An antibody Fv against a DsrH/TusB family protein

The starting design was an antibody Fv set against a largely helical face of a DsrH/TusB family sulfur metabolism protein from an unclassified Psychrosphaera. All structures and effects on binding described here were computational predictions, not measurements.

Target sequence: MTTTNSLHILFTSDQWNNVKQLLSSGDKVVFTQDAVYRLPTIKPIDNISFFARELDCSARHIRENEHFEMINDLQWVEFCESANNILSW

Starting design: VH: EVQLVESGGGLVQPGGSLRLSCAASGFTARISFAHWVRQAPGKGLEWVASILFNGRLTYYADSVKGRFTISADTSKNTAYLQMNSLRAEDTAVYYCARSGYDDDSGVIFFPQYWGQGTLVTVSS VL: DIQMTQSPSSLSASVGDRVTITCRASQSIYNSLAWYQQKPGKAPKLLIYSASSLQSGVPSRFSGSRSGTDFTLTISSLQPEDFATYYCQQADITLQTSTFGQGTKVEIK

Predicted complex (target, then binder):
């Protein structure tokens, strides 16, 4: 069975609405850089996993909440290794 | 003990091509990056390209995008830099480097292990 | 692109002196900065990563610090073997680019 899960990496805060329209069940979304400013307003989506780069959140004073998980750079690389597709925004 | 051995440098005319290799031994980290950093004679260090060793992430300096391609062969623990459309300003010692795996994510992308460099001269 | 402005370009100092070298990033890079030492004819050697973390095997006289976008490498008591050129490097896995400062040559009187 071929896995089709995609990893979506956001670098800016203005791409979330575009990414949201392309999500498929099992996809992961990682907010990095200025994209982390979207995290206070994001709502859960069934079967979609939300993550944020820990260093970017720390630099921008973004607090963790129940809707996403902070990840370090090793976890980031592991996500990139395991994803079928990587989409940068 | 980690050892990196570069090869493939030499003299080439403008517009020509070279392929650099960087073979690693003693480097067994599951997750690692390879890097190419160059230094023109009498000048400072310039980052050129980086690759996650499985090939999933590649990064290039603007000055080389479209002309250089970084690649890796995990079975040979070897990274490559294919350099096309070479220009005089590409003349430099080219260092390869590897980032090691550890628990501090800040080290995973910074070059920790370095080869001794290979000279590329682009001259008519 | 992020520019790294390193200063001074060179300095002369005596054994035992306290030496400081600075890098300024053109935008926030948080702690995504490393310091390297390069001796003539040799490859660079990593000294400091993540702005202030000392690499294994590096003498404790080397330290790094950050204040906003300003980064400092300090050698608390210069030794003869510290004659070298020092570079800062911005490297953030998400920025798709990396940048070295132009270097600081430290000459021992």
């Amino acid at each position: 069975m071929t896995t089709t899960n995609s990893l979506h990496i956001l670098f800016t805060s203005d791409q979330w609405n575009n990414v949201k329209q392309l999500l498929s069940s099992g996809d992961k979304v990682v907010f990095t850089q200025d994209a982390v400013y979207r995290l206070p307003t994001i709502k859960p989506i069934d079967n979609i996993s939300f993550f944020a780069r820990e260093l970017d959140c720390s630099a921008r004073h973004i607090r963790e909440n129940e809707h996403f998980e902070m990840i370090n750079d090793l976890q980031w690389v592991e996500f990139c290794e395991s994803a079928n597709n990587i989409l940068s925004w | 003990e980690v050892q990196l051995v570069e090869s493939g440098g030499g003299l080439v005319q403008p517009g020509g091509s070279l392929r650099l290799s960087c073979a690693a031994s003693g480097f067994t980290a599951r997750i690692s990056f390879a890097h190419w950093v160059r230094q023109a004679p009498g000048k400072g260090l310039e980052w050129v390209a980086s690759i996650l060793f499985n090939g999933r992430l590649t990064y290039y300096a603007d000055s080389v995008k479209g002309r250089f391609t970084i690649s890796a062969d995990t079975s040979k623990n070897t990274a490559y830099l294919q350099m096309n459309s070479l220009r005089a300003e590409d003349t430099a010692v080219y260092y390869c480097a590897r980032s090691g795996y550890d628990d501090d994510s800040g080290v995973i992308f910074f070059p920790q292990y370095w080869g001794q460099g290979t000279l590329v001269t682009v001259s008519s | 692109d992020i520019q790294m402005t390193q200063s001074p370009s060179s300095l002369s100092a005596s054994v035992g002196d306290r030496v400081t070298i600075t890098c300024r990033a053109s935008q926030s890079i948080y702690n995504s900065l490393a310091w390297y030492q390069q001796k003539p004819g040799k490859a660079p050697k990593l000294l400091i990563y993540s702005a202030s973390s000392l690499q294994s095997g590096v003498p404790s006289r080397f330290s790094g610090s950050r204040s906003g976008t300003d980064f400092t490498l300090t050698i608390s008591s210069l030794q003869p073997e510290d004659f070298a050129t020092y570079y800062c490097q911005q490297a953030d896995i998400t920025l798709q680019t990396s940048t070295f400062g132009q270097g600081t040559k430290v000459e021992i009187k």

Numbering runs sequentially along each chain. Binder residues are marked heavy or light, and all others belong to the target. The heavy loops lay along the helix bearing Leu74, Val77 and Glu81. Light Ile93 and Thr94 met Trp76, while light Asp92 formed a salt bridge with Arg53.

The first candidate changed light isoleucine 93 to arginine, and predicted affinity declined from the starting design. The isoleucine, in CDR-L3, had rested against Asp73 and Trp76. The variant could not be placed reliably, which suggested that a long, charged side chain suited this spot poorly despite the nearby aspartate.

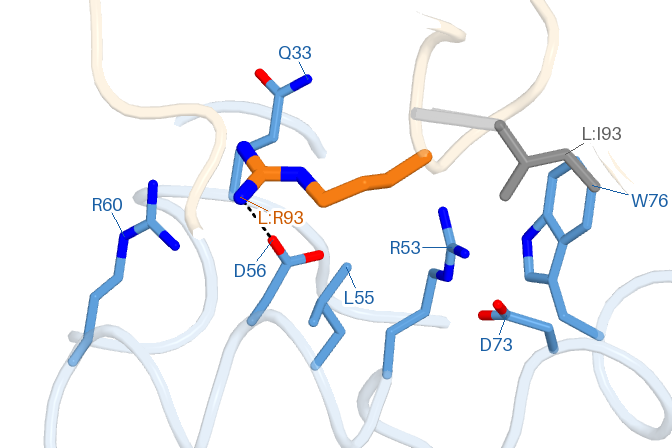
Light isoleucine 93 to arginine near Asp73 and Trp76, with the old side chain gray, the new one orange and target residues blue. Throughout, dashed lines are the polar contacts of just the one model drawn; only those that persist from model to model count as bonds in the text.

The binder bearing heavy isoleucine 31 to histidine was predicted to outperform the running best. In CDR-H1, histidine kept the packing against Leu74, Val77 and Glu78 and added hydrogen bonding to Glu81. A ring that both packs and donates hydrogen bonds probably suited this partly acidic surface. The substitution was carried forward, although heavy Arg30 lost its salt bridge to Glu78.

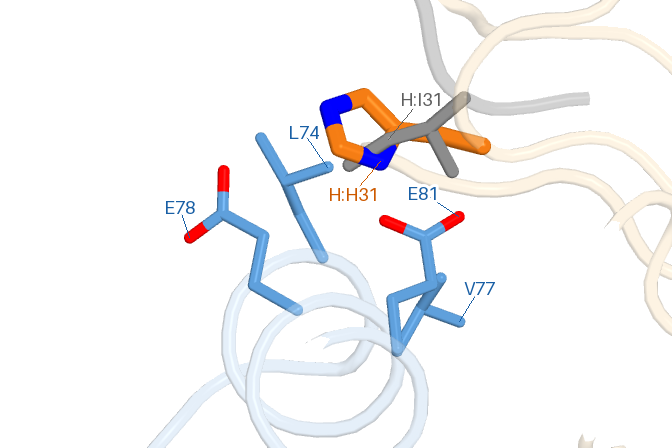
Heavy isoleucine 31 to histidine, with Leu74, Val77, Glu78 and Glu81.

Heavy leucine 57 to tryptophan, heavy tyrosine 59 to phenylalanine and light threonine 94 to leucine together gave a probable large impairment. All three original residues had bordered Trp76, though the tyrosine only grazed it. No dependable pose emerged. Leucine could not reproduce the threonine's hydrogen bonds to Gln33 and Arg53, but the blame could not be apportioned.

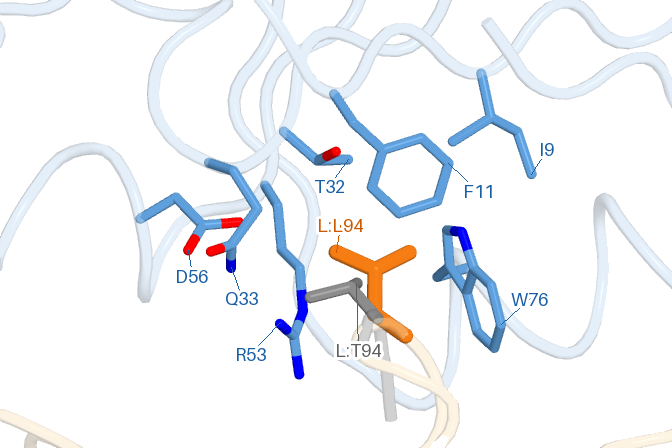
Light threonine 94 to leucine, with Thr32, Gln33, Arg53 and Trp76.

For light threonine 94 to glutamine, the predicted outcome was a loss of affinity. The threonine had combined its hydrogen bonds with packing against Thr32, Arg53 and Trp76. The variant's placement was uncertain, so hydrogen-bonding capacity alone seemed insufficient here.

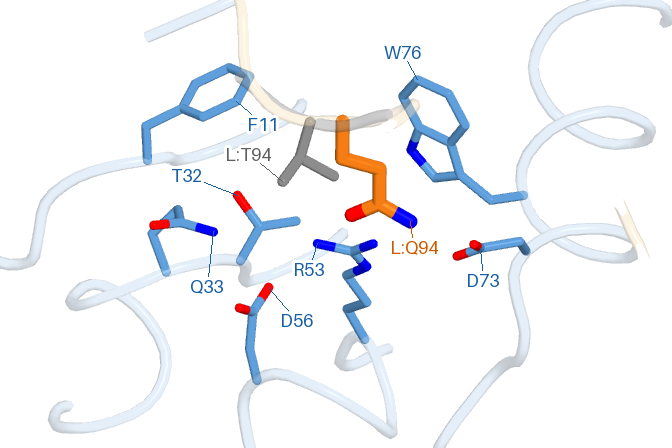
Light threonine 94 to glutamine, with Gln33, Arg53 and Trp76.

With heavy leucine 52 to glutamine, predicted affinity fell far below the running best. This CDR-H2 leucine had lain against Val77 and Glu81, and the variant found no convincing pose. A polar amide was presumably a poor cover for the valine.

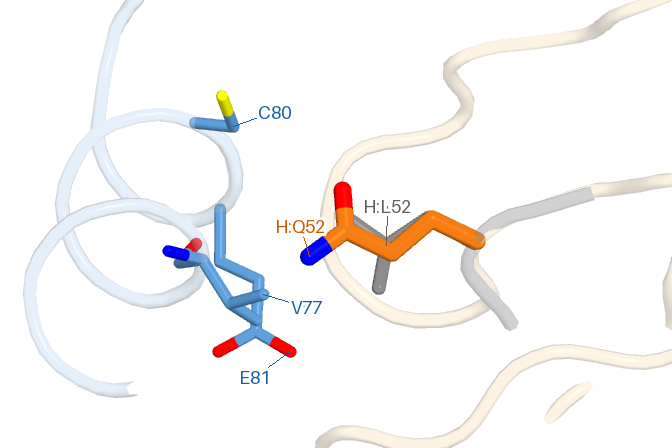
Heavy leucine 52 to glutamine, laid onto the earlier pose, with Val77, Cys80 and Glu81.

The candidate bearing heavy histidine 31 to glutamine, heavy valine 107 to tryptophan and light leucine 95 to threonine was predicted to underperform the running best by a wide margin. It replaced the histidine bonded to Glu81, enlarged a CDR-H3 residue already touching Asp73, Leu74 and Val77, and shortened one resting on Gln33. Without a trustworthy pose, the cause remained open.

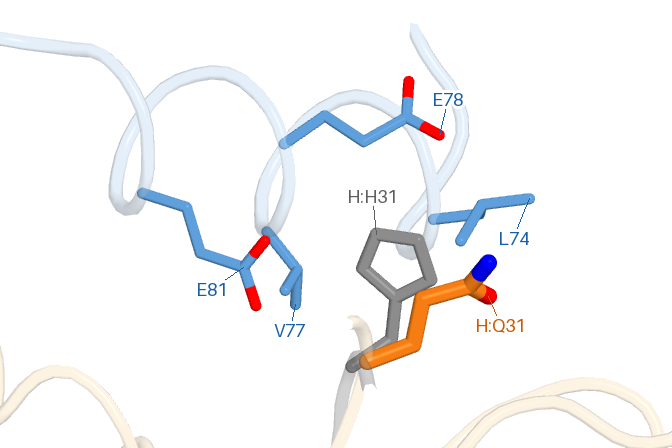
Heavy histidine 31 to glutamine, with Leu74, Val77, Glu78 and Glu81.

Heavy arginine 56 to asparagine, heavy leucine 57 to methionine and light isoleucine 93 to valine made a probable impairment, and the binder adopted a different pose. The arginine had bonded to the backbone of Ala83 and Asn84, whereas the asparagine made no lasting contact. The methionine and valine lay by Tyr37, away from Trp76, so the result said little about their fit at the original site.

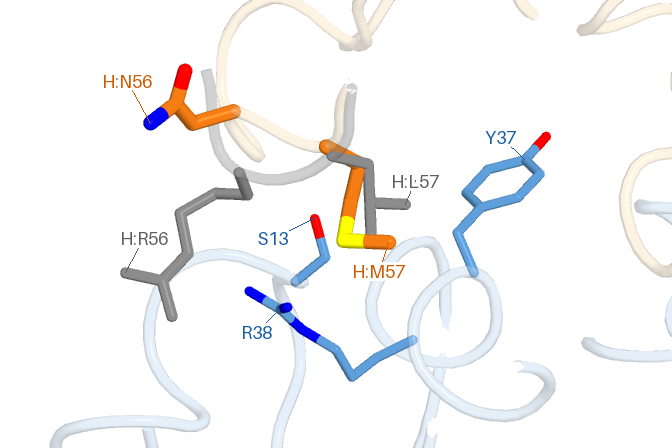
Heavy arginine 56 to asparagine and leucine 57 to methionine, with Ser13, Tyr37 and Arg38 and the old binder laid onto the new pose.

For light threonine 94 to phenylalanine, the prediction was a large gain of affinity. The threonine's hydrogen bonds disappeared, but the ring kept the packing against Thr32, Arg53 and Trp76 and reached Ile9, Ile71, Asn72 and Asp73. It apparently filled a pocket that threonine had only partly occupied. Light Tyr30 also gained a hydrogen bond to Asp56, and this candidate became the running best.

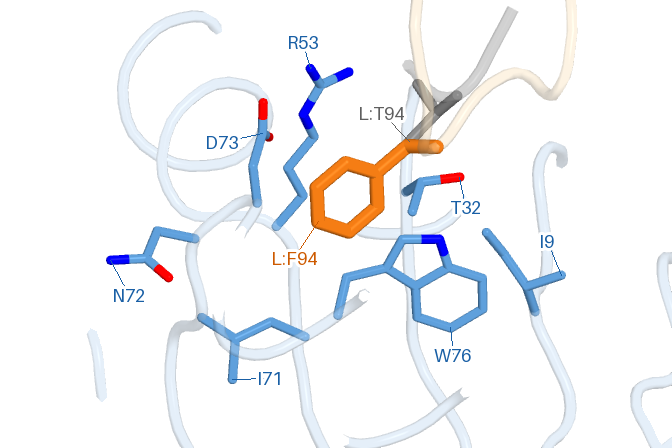
Light threonine 94 to phenylalanine, with Ile9, Thr32, Arg53, Ile71 and Trp76.

Heavy arginine 56 to lysine, heavy isoleucine 108 to leucine and light isoleucine 93 to valine improved predicted affinity over the running best. Where arginine had reached Asn84, lysine lay against Cys80 and Glu81 and bonded to the backbone of Glu81 and Ala83. The leucine firmed up glancing contacts with Asp73 and Val77, and the valine added Val77. These conservative substitutions probably refined the fit. None could be credited alone, and all were carried forward.

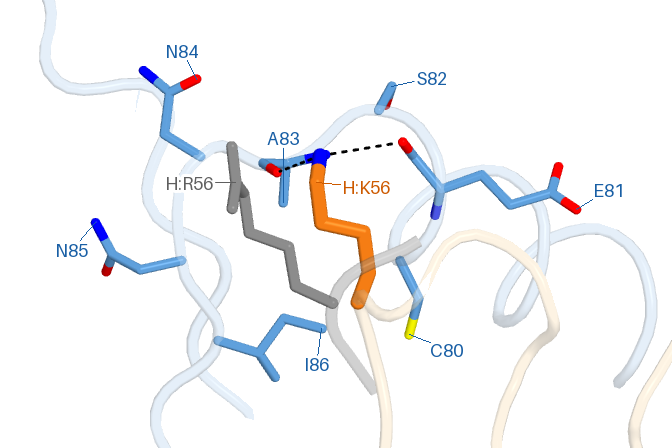
Heavy arginine 56 to lysine, with Cys80, Glu81, Ala83 and Asn84.

The binder bearing heavy lysine 56 to arginine, light phenylalanine 94 to arginine and light leucine 95 to proline was predicted to fall far short of the running best. The pose shifted. Light Arg94 lay outside the pocket, by Phe11 and Gln33, and the proline kept Phe11 but lost Gln33. Since heavy Arg56 had served in earlier designs, the light substitutions were the likelier cause.

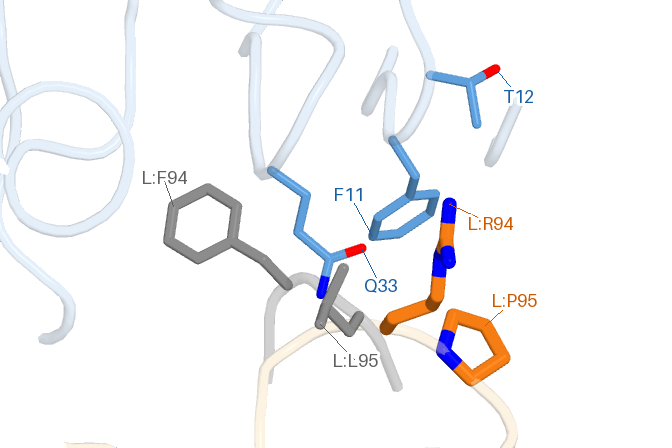
Light phenylalanine 94 to arginine and leucine 95 to proline, with Phe11 and Gln33 and the old binder laid onto the new pose.

Heavy lysine 56 to aspartate, heavy leucine 57 to isoleucine and light phenylalanine 94 to leucine were a probable severe impairment. No reliable pose was found. Placing an acid near Glu81, reshaping a contact with Cys80 and removing the ring from the pocket could each have contributed.

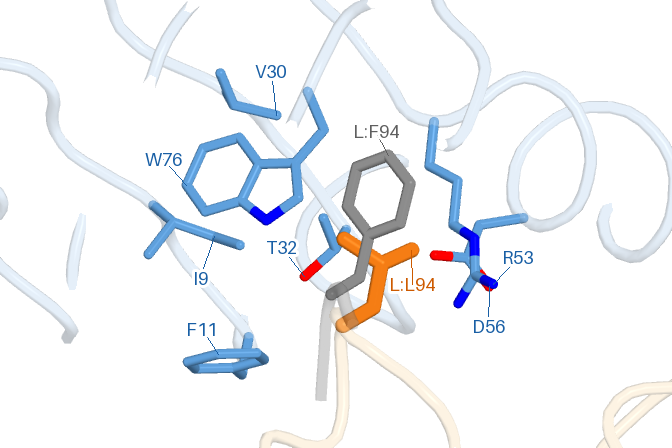
Light phenylalanine 94 to leucine, laid onto the earlier pose, with Thr32, Arg53 and Trp76.

For heavy asparagine 54 to alanine, light serine 32 to threonine and light phenylalanine 94 to leucine, the predicted outcome was a loss of affinity. In a shifted pose, the alanine lacked the asparagine's hydrogen bond to the Glu81 backbone. The leucine still met Trp76 but no longer reached Ile71, Asn72 or Asp73. The threonine's new contact with Leu55 apparently did not compensate.

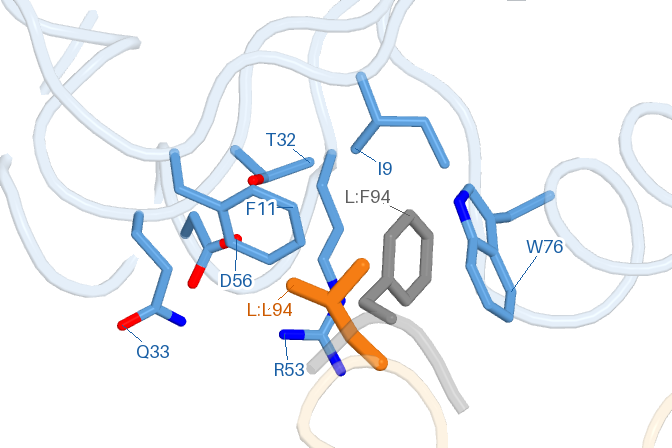
Light phenylalanine 94 to leucine, with Phe11, Thr32, Arg53 and Trp76.

With light phenylalanine 94 to aspartate alone, predicted affinity declined steeply from the running best. The aspartate touched Phe11 and bonded to Gln33, leaving the pocket behind, while light Tyr30 lost its hydrogen bonds to Asp56 and Arg60. A small, charged group was probably too costly to bury, even near Arg53.

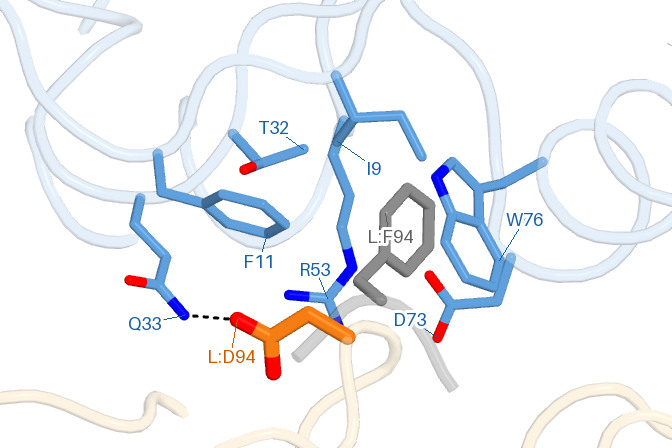
Light phenylalanine 94 to aspartate, with Phe11, Gln33, Arg53 and Trp76.

The candidate bearing heavy tyrosine 101 to arginine, light glutamine 27 to arginine and light valine 93 to aspartate was predicted to underperform the running best badly. Packing on Leu74 at heavy 101 faded, and light 27 stayed peripheral. The aspartate traded the valine's contacts with Asp73, Trp76 and Val77 for a hydrogen bond to Gln33. This echoed the arginine result at light 93, though the effect was not isolated.

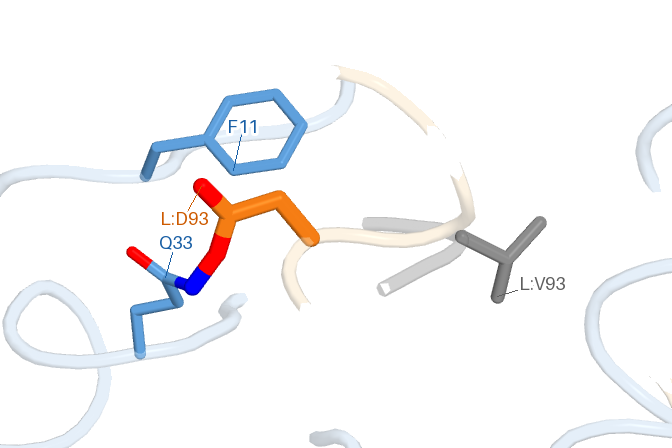
Light valine 93 to aspartate, with Phe11 and Gln33 and the old binder laid onto the new pose.

Heavy phenylalanine 33 to leucine was a probable wash and was not kept. The leucine lost the ring's contact with Val77, but heavy Phe109 picked it up, which may explain the tolerance.

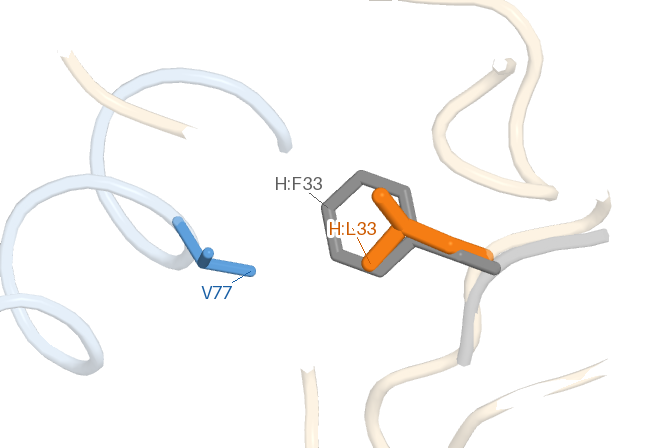
Heavy phenylalanine 33 to leucine, with Val77.

The best design overall carried heavy His31, Lys56 and Leu108 with light Val93 and Phe94. It had a confidently modelled interface and was predicted to bind far better than the start.

Final design: VH: EVQLVESGGGLVQPGGSLRLSCAASGFTARHSFAHWVRQAPGKGLEWVASILFNGKLTYYADSVKGRFTISADTSKNTAYLQMNSLRAEDTAVYYCARSGYDDDSGVLFFPQYWGQGTLVTVSS VL: DIQMTQSPSSLSASVGDRVTITCRASQSIYNSLAWYQQKPGKAPKLLIYSASSLQSGVPSRFSGSRSGTDFTLTISSLQPEDFATYYCQQADVFLQTSTFGQGTKVEIK

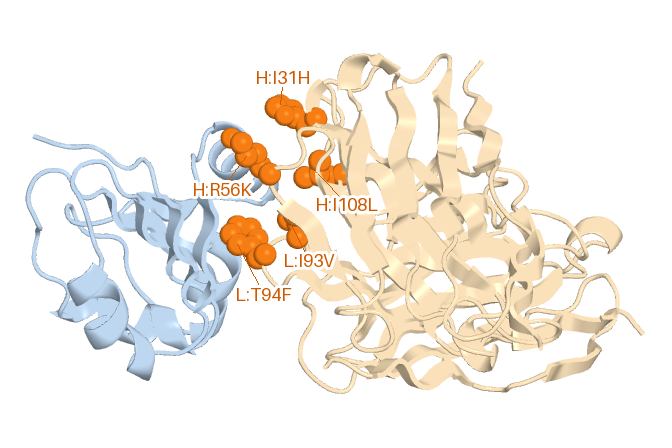
The final complex, with the target pale blue, the binder pale orange and the substituted side chains as orange spheres.

The predictions favored, above all, an aromatic ring at light 94, in the pocket lined by Thr32, Arg53, Ile71 and Trp76. They also favored aliphatic side chains at light 93 and heavy 52, against Trp76 and Val77, and histidine at heavy 31 to bond with Glu81. Lysine at heavy 56 and leucine at heavy 108 were supported only as part of a combination, and heavy 33 tolerated a smaller hydrophobic residue. The substitutions to avoid, by these predictions, were charged residues at light 93 or 94 and glutamine at light 94 or heavy 52.